Researcher: The target is a DUF370 domain-containing protein from Bacillaceae: MYLHIGEDILVKTDEVIAILDKQILQSSFIMREFLDRKKEMTVNLAKGSIKSIVVTNKHIYYSPLASVTLKKRSQQKTILINGS

The starting design is a 65-residue minibinder: MSEKEERERLYVRWLDLAMEEGASMEIVNEGKGRIKAYPYGKVKNPKKLREAIRALREAIRKLEQ

Modelled complex:
């Protein structure tokens, strides 16, 4: 199954690791460090504002599509991870 | 270091591990102690995924002590 993430780019849903909101660029130094470490595998698909960041095992995509939109398209299920 | 920063470091460790192993699951700290997993696709190697989840749970327990 494929997920359209902007600029005619499709990624396989079974290669997607994370879909991040753009706010993480402002709110988390640790996530900015992570993204900086991966800059050589980053592809910017946004012509204007970045709305989400799609992490796959091969690339990190900056996408013009909102994170909630992409998560909805991916048909994801939530698994709660609590200590028990 | 703060508890929030430790949770974010675990999230990044998960991202690094998932990128190496090809797991298709996001682990998200949604605040207020809620940690959720969002599987996006089929898991190709369920043994590696179970090992990664176990390691993450153990790391989360260290944060809570």
């Amino acid at each position: 199954m494929y997920l359209h993430i902007g600029e005619d780019i499709l990624v396989k849903t079974d290669e997607v690791i994370a879909i991040l909101d753009k706010q993480i660029l402002q709110s988390s130094f640790i996530m900015r460090e992570f993204l900086d470490r991966k800059k050589e595998m980053t592809v910017n698909l946004a012509k204007g504002s970045i709305k989400s960041i799609v992490v796959t095992n091969k690339h990190i995509y900056y996408s013009p599509l909102a994170s909630v939109t992409l998560k909805k398209r991916s048909q994801q299920k939530t698994i709660l991870i609590n200590g028990s | 270091m703060s508890e929030k920063e430790e949770r974010e470091r675990l999230y990044v460790r998960w991202l690094d591990l998932a990128m190496e192993e090809g797991a298709s699951m996001e682990i998200v700290n949604e605040g207020k102690g809620r940690i959720k997993a969002y599987p996006y696709g089929k898991v190709k190697n369920p043994k590696k995924l179970r090992e990664a989840i176990r390691a993450l749970r153990e790391a989360i327990r260290k944060l809570e002590q």

Where do they meet?

Modeller: The binder's first helix covers a hydrophobic patch including target Ile17, Ile30, Met31 and Phe34, bordered by Arg37 and Lys38. Its second helix and following loop reach target Ile17 and the tail around Ile81. All structures and binding effects here are computed estimates that experiments would have to confirm.

Researcher: Binder Val12 touches target Phe34, while Arg7 and Asn45 have no steady partners. Does R7Y, V12I, N45E hold the target more firmly?

Modeller: No, about as firmly, in the prediction. Ile12 adds target Ile30 and Met31, but the pose shifts and backbone hydrogen bonds to the tail disappear, perhaps cancelling any gain.

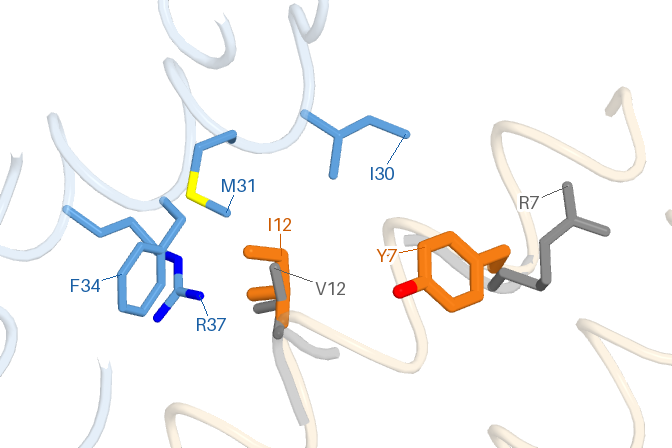
V12I and R7Y with target Ile30, Met31 and Phe34; old side chains are gray, new ones orange and target residues blue. Each close-up shows one of several predicted models, with close polar atoms joined by dashes; some don't hold up in repeat predictions, and the text doesn't count them.

Researcher: Binder Arg9 touches target Ile30, Met19 nestles among Phe34, Met41 and Val55, and Glu26 bonds to Ile17 and Lys71. Describe the effect of R9I, M19A, E26Y.

Modeller: Decline, predicted to be large. No reliable pose emerges. Alanine may leave methionine's pocket empty, though any of the changes could contribute.

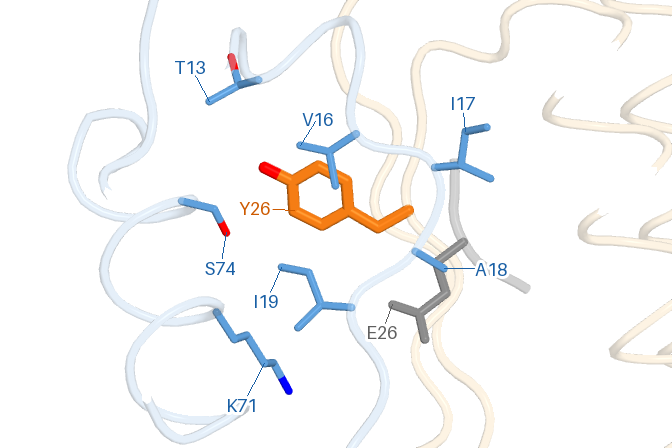
E26Y with target Ile17, Ala18 and Lys71.

Researcher: Binder Lys36 rests against target Thr78 and Leu80. Would you expect K36R to loosen the hold?

Modeller: No, the modelled hold is essentially unchanged. Arg36 keeps target Thr78, and either long, positive side chain seems acceptable.

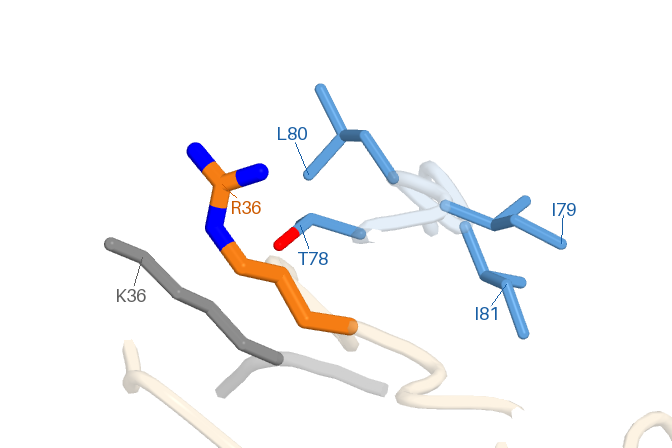
K36R with target Thr78 and Leu80.

Researcher: Binder Tyr11 touches target Leu20 and Met31, Val12 touches Phe34, and Asp16 forms salt bridges with Arg37 and Lys38. What does Y11L, V12A, D16S do to affinity?

Modeller: It leaves predicted affinity about the same. The bridges go, but the binder shifts and Leu11 finds target Ile81, so new contacts may compensate.

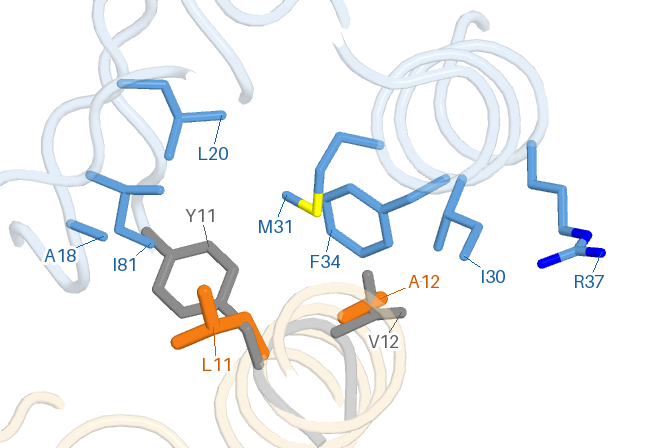
V12A and Y11L with target Leu20, Phe34 and Ile81.

Researcher: Binder Gly33, in the second helix, grazes target Asn82. How does G33K rank against the starting design?

Modeller: Far above it in predicted binding, making this the current lead. Lys33 has no steady partner, but the pose shifts: binder Lys32 hydrogen-bonds to the target's Val16 backbone, Val12 gains target Ile30, and Glu26 leaves target Ile17. Replacing flexible glycine may steady the helix and favor this arrangement.

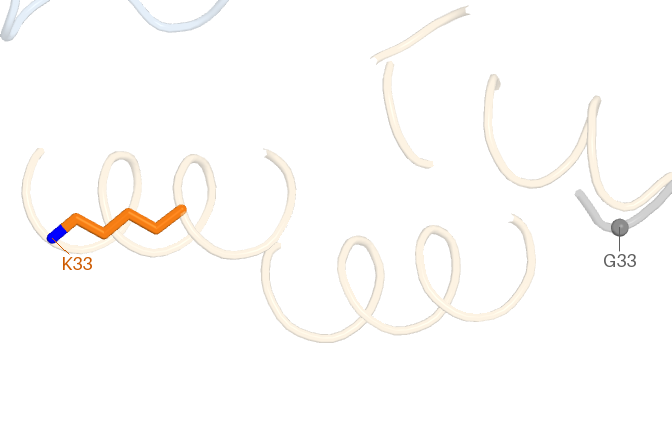
G33K, with the old binder laid onto the new pose and no target residue close enough to draw.

Researcher: Binder Lys44 now lacks a steady contact. Is K44S affinity-enhancing, reducing or neutral?

Modeller: Affinity-reducing, as computed. Ser44 also has no partner, and the contacts don't explain the drop.

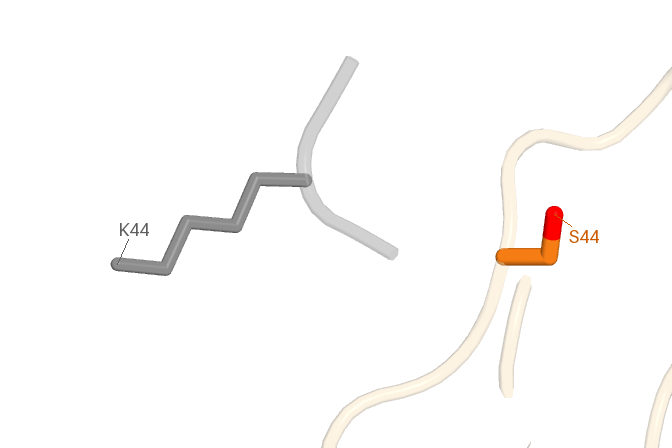
K44S, with no target residue nearby.

Researcher: Binder Glu3 has no steady contact either. Does E3L bind more firmly than the current lead?

Modeller: No, it is predicted to bind about as firmly. Leu3 stays off the interface, which probably explains why.

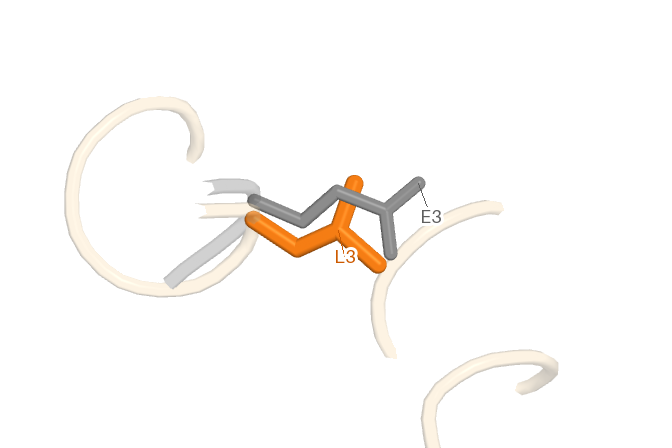
E3L, with no target residue nearby.

Researcher: Binder Val12 touches target Ile30, Met31 and Phe34, Asp16 pairs with Arg37 and Lys38, and Lys36 brushes Gln75. A verdict on V12M, D16V, K36N?

Modeller: Decline, in predicted binding. Met12 keeps the same partners, but Val16 cannot form salt bridges, a plausible cause that this mutant doesn't isolate.

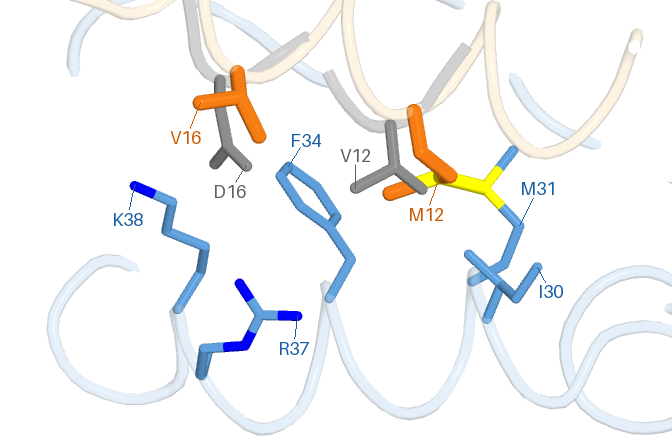
V12M and D16V with target Phe34, Arg37 and Lys38.

Researcher: Binder Ala18 and Lys32 touch target Ile17, Lys32 also bonds to Val16, and Lys36 skims Gln75. Would A18I, K32R, K36R loosen the hold?

Modeller: Yes, the predicted hold loosens greatly, with no dependable pose. Larger side chains may crowd target Ile17.

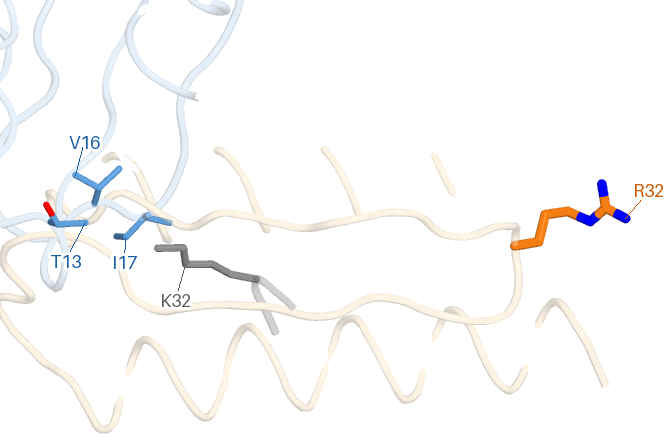
K32R laid onto the earlier pose, with target Thr13, Val16 and Ile17.

Researcher: Binder Tyr11 touches target Leu20, and Met19 fills its pocket. Binder Tyr40 meets target Ile24 and Met31 and hydrogen-bonds to Ser28. Tell me what Y11M, M19H, Y40F does to affinity.

Modeller: It lowers computed affinity. Met11 and Phe40 move to target Ile81, while His19 loses target Phe34, Val55 and Ile60. Histidine's polarity and the missing tyrosine hydroxyl could both matter.

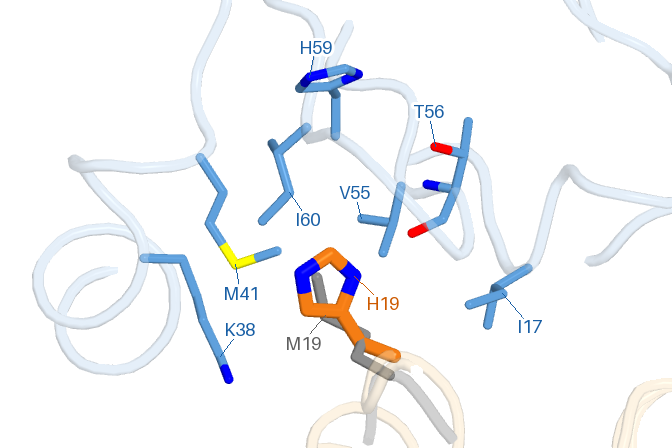
M19H with target Lys38, Met41 and Thr56.

Researcher: Binder Val12 and Leu15 both cover target Met31 and Phe34, and Asn29 grazes Asp14. Where does V12R, L15I, N29D rank?

Modeller: Far below the current lead in predicted binding. The pose is uncertain, but burying arginine's charge in the hydrophobic patch would probably be costly.

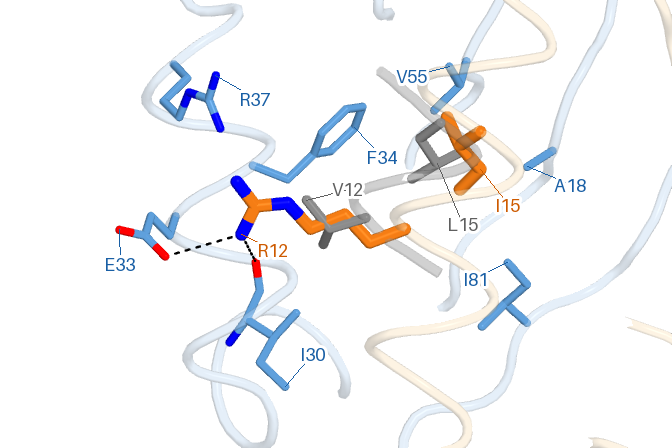
V12R and L15I with target Ile30, Phe34 and Arg37.

Researcher: How would you categorise V12I alone, where valine touches target Ile30, Met31 and Phe34?

Modeller: Strongly affinity-reducing, in the prediction. Ile12 keeps those partners, but binder Tyr40 loses target Ile24 and its Ser28 hydrogen bond. This pose may have little room for extra bulk, whereas the earlier mutant carrying V12I began from a different pose and shifted.

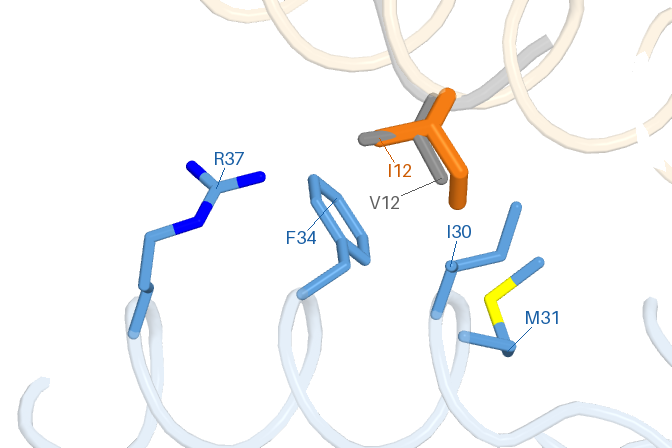
V12I with target Ile30, Met31 and Phe34.

Researcher: Binder Glu5 brushes target Ile30, Glu8 bonds to Ser28, and Ala18 touches Ile17. Does E5V, E8D, A18V bind more firmly?

Modeller: No, far less firmly, as modelled. The new residues keep those partners, but the pose shifts and binder Lys32 loses target Val16 and Ile17. Val18 may be too bulky.

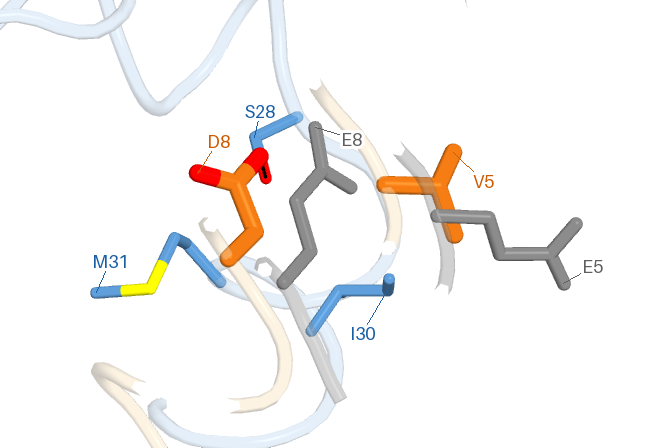
E8D and E5V with target Ser28, Ile30 and Met31.

Researcher: Binder Asp16 pairs with target Arg37 and Lys38, while Ala18 and Lys32 meet Ile17. Sum up D16Y, A18F, K32W.

Modeller: A steep predicted decline, without a trustworthy pose. The aromatic rings probably crowd the interface while sacrificing charge pairing.

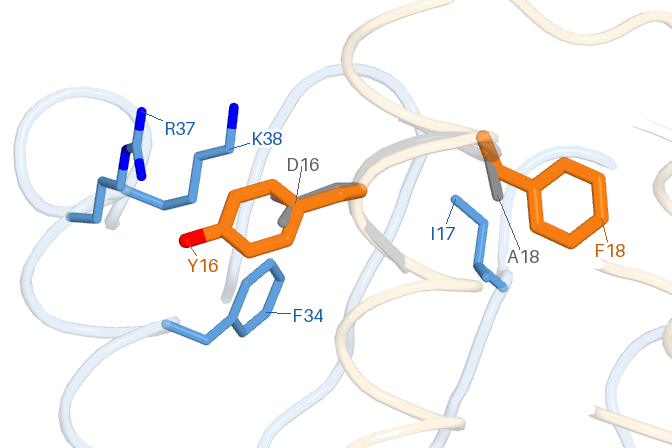
D16Y and A18F with target Ile17, Phe34, Arg37 and Lys38.

Researcher: Binder Glu5 skims target Ile30, Leu15 covers Met31 and Phe34, and Tyr40 meets Ile24, Ser28 and Met31. Would E5K, L15A, Y40E loosen the hold?

Modeller: Yes, the modelled hold loosens. Glu40 gains a salt bridge to target Lys71, but it and Ala15 both lose target Met31. Lost hydrophobic packing may outweigh the bridge.

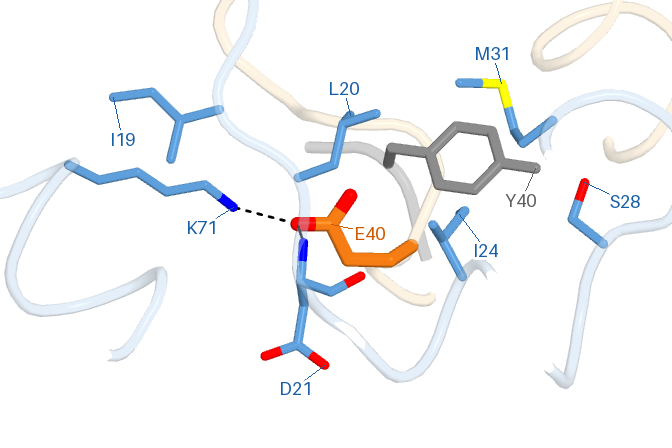
Y40E with target Asp21, Ile24 and Lys71.

Researcher: Binder Arg7, Lys44 and Asn45 have no steady target contacts. What does R7Y, K44S, N45E do to affinity?

Modeller: It raises predicted affinity, and this mutant, retaining G33K, becomes the current lead. None of the new residues has a steady partner, though binder Tyr40 now also rests against target Ser28. Since K44S alone hurt, the other changes seem to help in this combination, but the contacts don't show how.

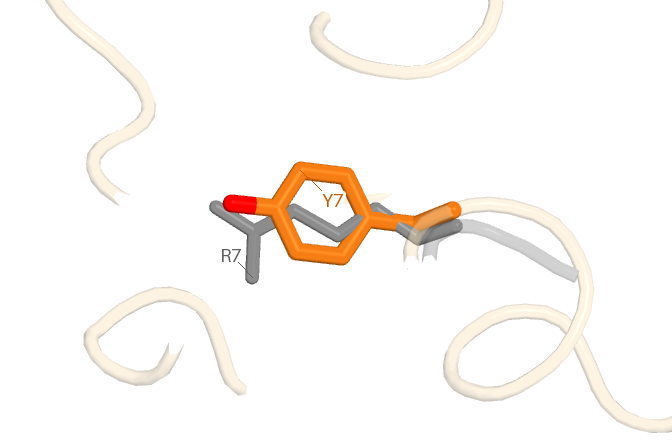
R7Y, with no target residue nearby.

Researcher: Binder Glu5 and Glu8 lie by target Ile30, and Leu15 covers Met31 and Phe34. How does E5D, E8K, L15E rank?

Modeller: Far below the current lead in computed binding, with no credible pose. Glu15 would put a charge on the hydrophobic patch, a likely contributor.

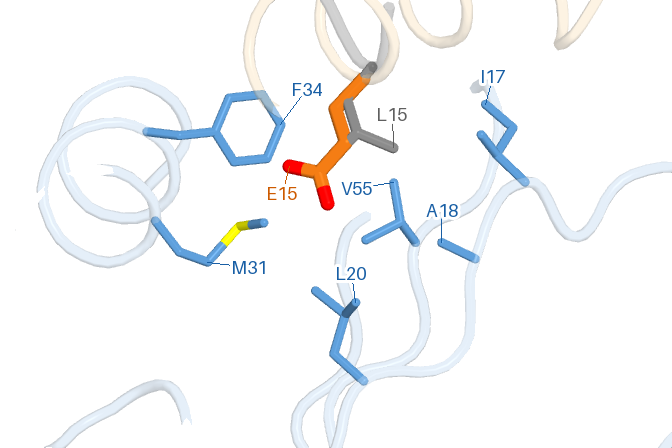
L15E laid onto the earlier pose, with target Leu20, Met31 and Phe34.

Researcher: Binder Arg9 grazes target Ile30, Asp16 pairs with Arg37 and Lys38, and Lys32 holds Val16 and Ile17. Categorise R9E, D16N, K32E.

Modeller: Sharply affinity-reducing, by prediction. The pose shifts, Asn16 trades the bridges for a hydrogen bond to target Lys38, and Glu32 disengages. Glutamate cannot donate lysine's hydrogen bond, so both polar anchors probably suffer.

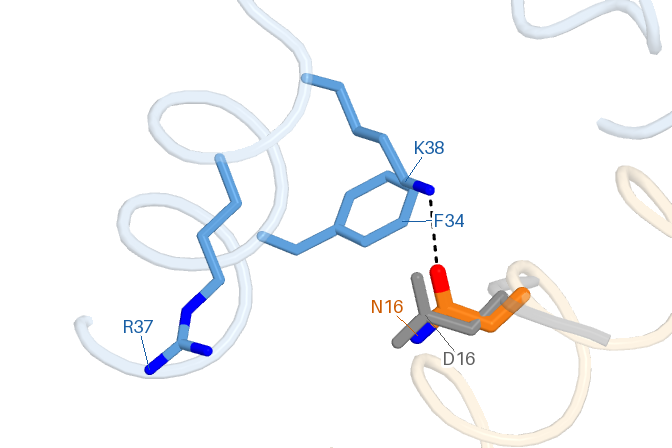
D16N with target Phe34, Arg37 and Lys38.

Researcher: Binder Val12, Leu15 and Tyr40 all touch target Met31 and its neighbors. Does V12A, L15Q, Y40Q bind more firmly?

Modeller: No, it is expected to bind far less firmly. All three lose target Met31, and Gln40 moves to the target's Ile19 backbone. Smaller or more polar side chains probably cover the patch poorly.

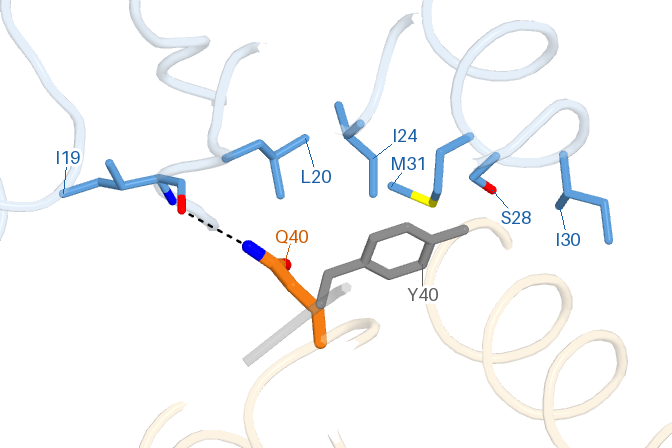
Y40Q with target Ile19, Leu20 and Met31.

Researcher: Which design is best overall?

Modeller: The one carrying R7Y, G33K, K44S and N45E, predicted to bind far better than the start: MSEKEEYERLYVRWLDLAMEEGASMEIVNEGKKRIKAYPYGKVSEPKKLREAIRALREAIRKLEQ

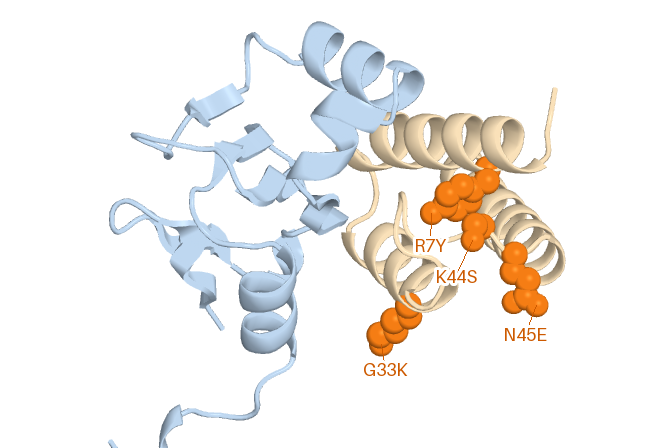
The final complex, with the target pale blue, the binder pale orange and changed side chains as orange spheres.

Researcher: What does this target want from a binder?

Modeller: The predictions favor a closely fitted hydrophobic helix face: binder Val12 and Leu15 on target Met31 and Phe34, small Ala18 against target Ile17, and Met19 in the pocket lined by target Met41, Val55 and Ile60. Around it, they favor acidic Asp16 beside target Arg37 and Lys38, Lys32 donating to the target's Val16 backbone, and Tyr40 offering a ring to target Ile24 and a hydroxyl to target Ser28. Most of these preferences are inferred from combined changes.

They disfavor charge or extra bulk on that face, even isoleucine at position 12 in this pose. The predicted gains come from positions without steady target contacts, above all lysine replacing glycine in the second helix.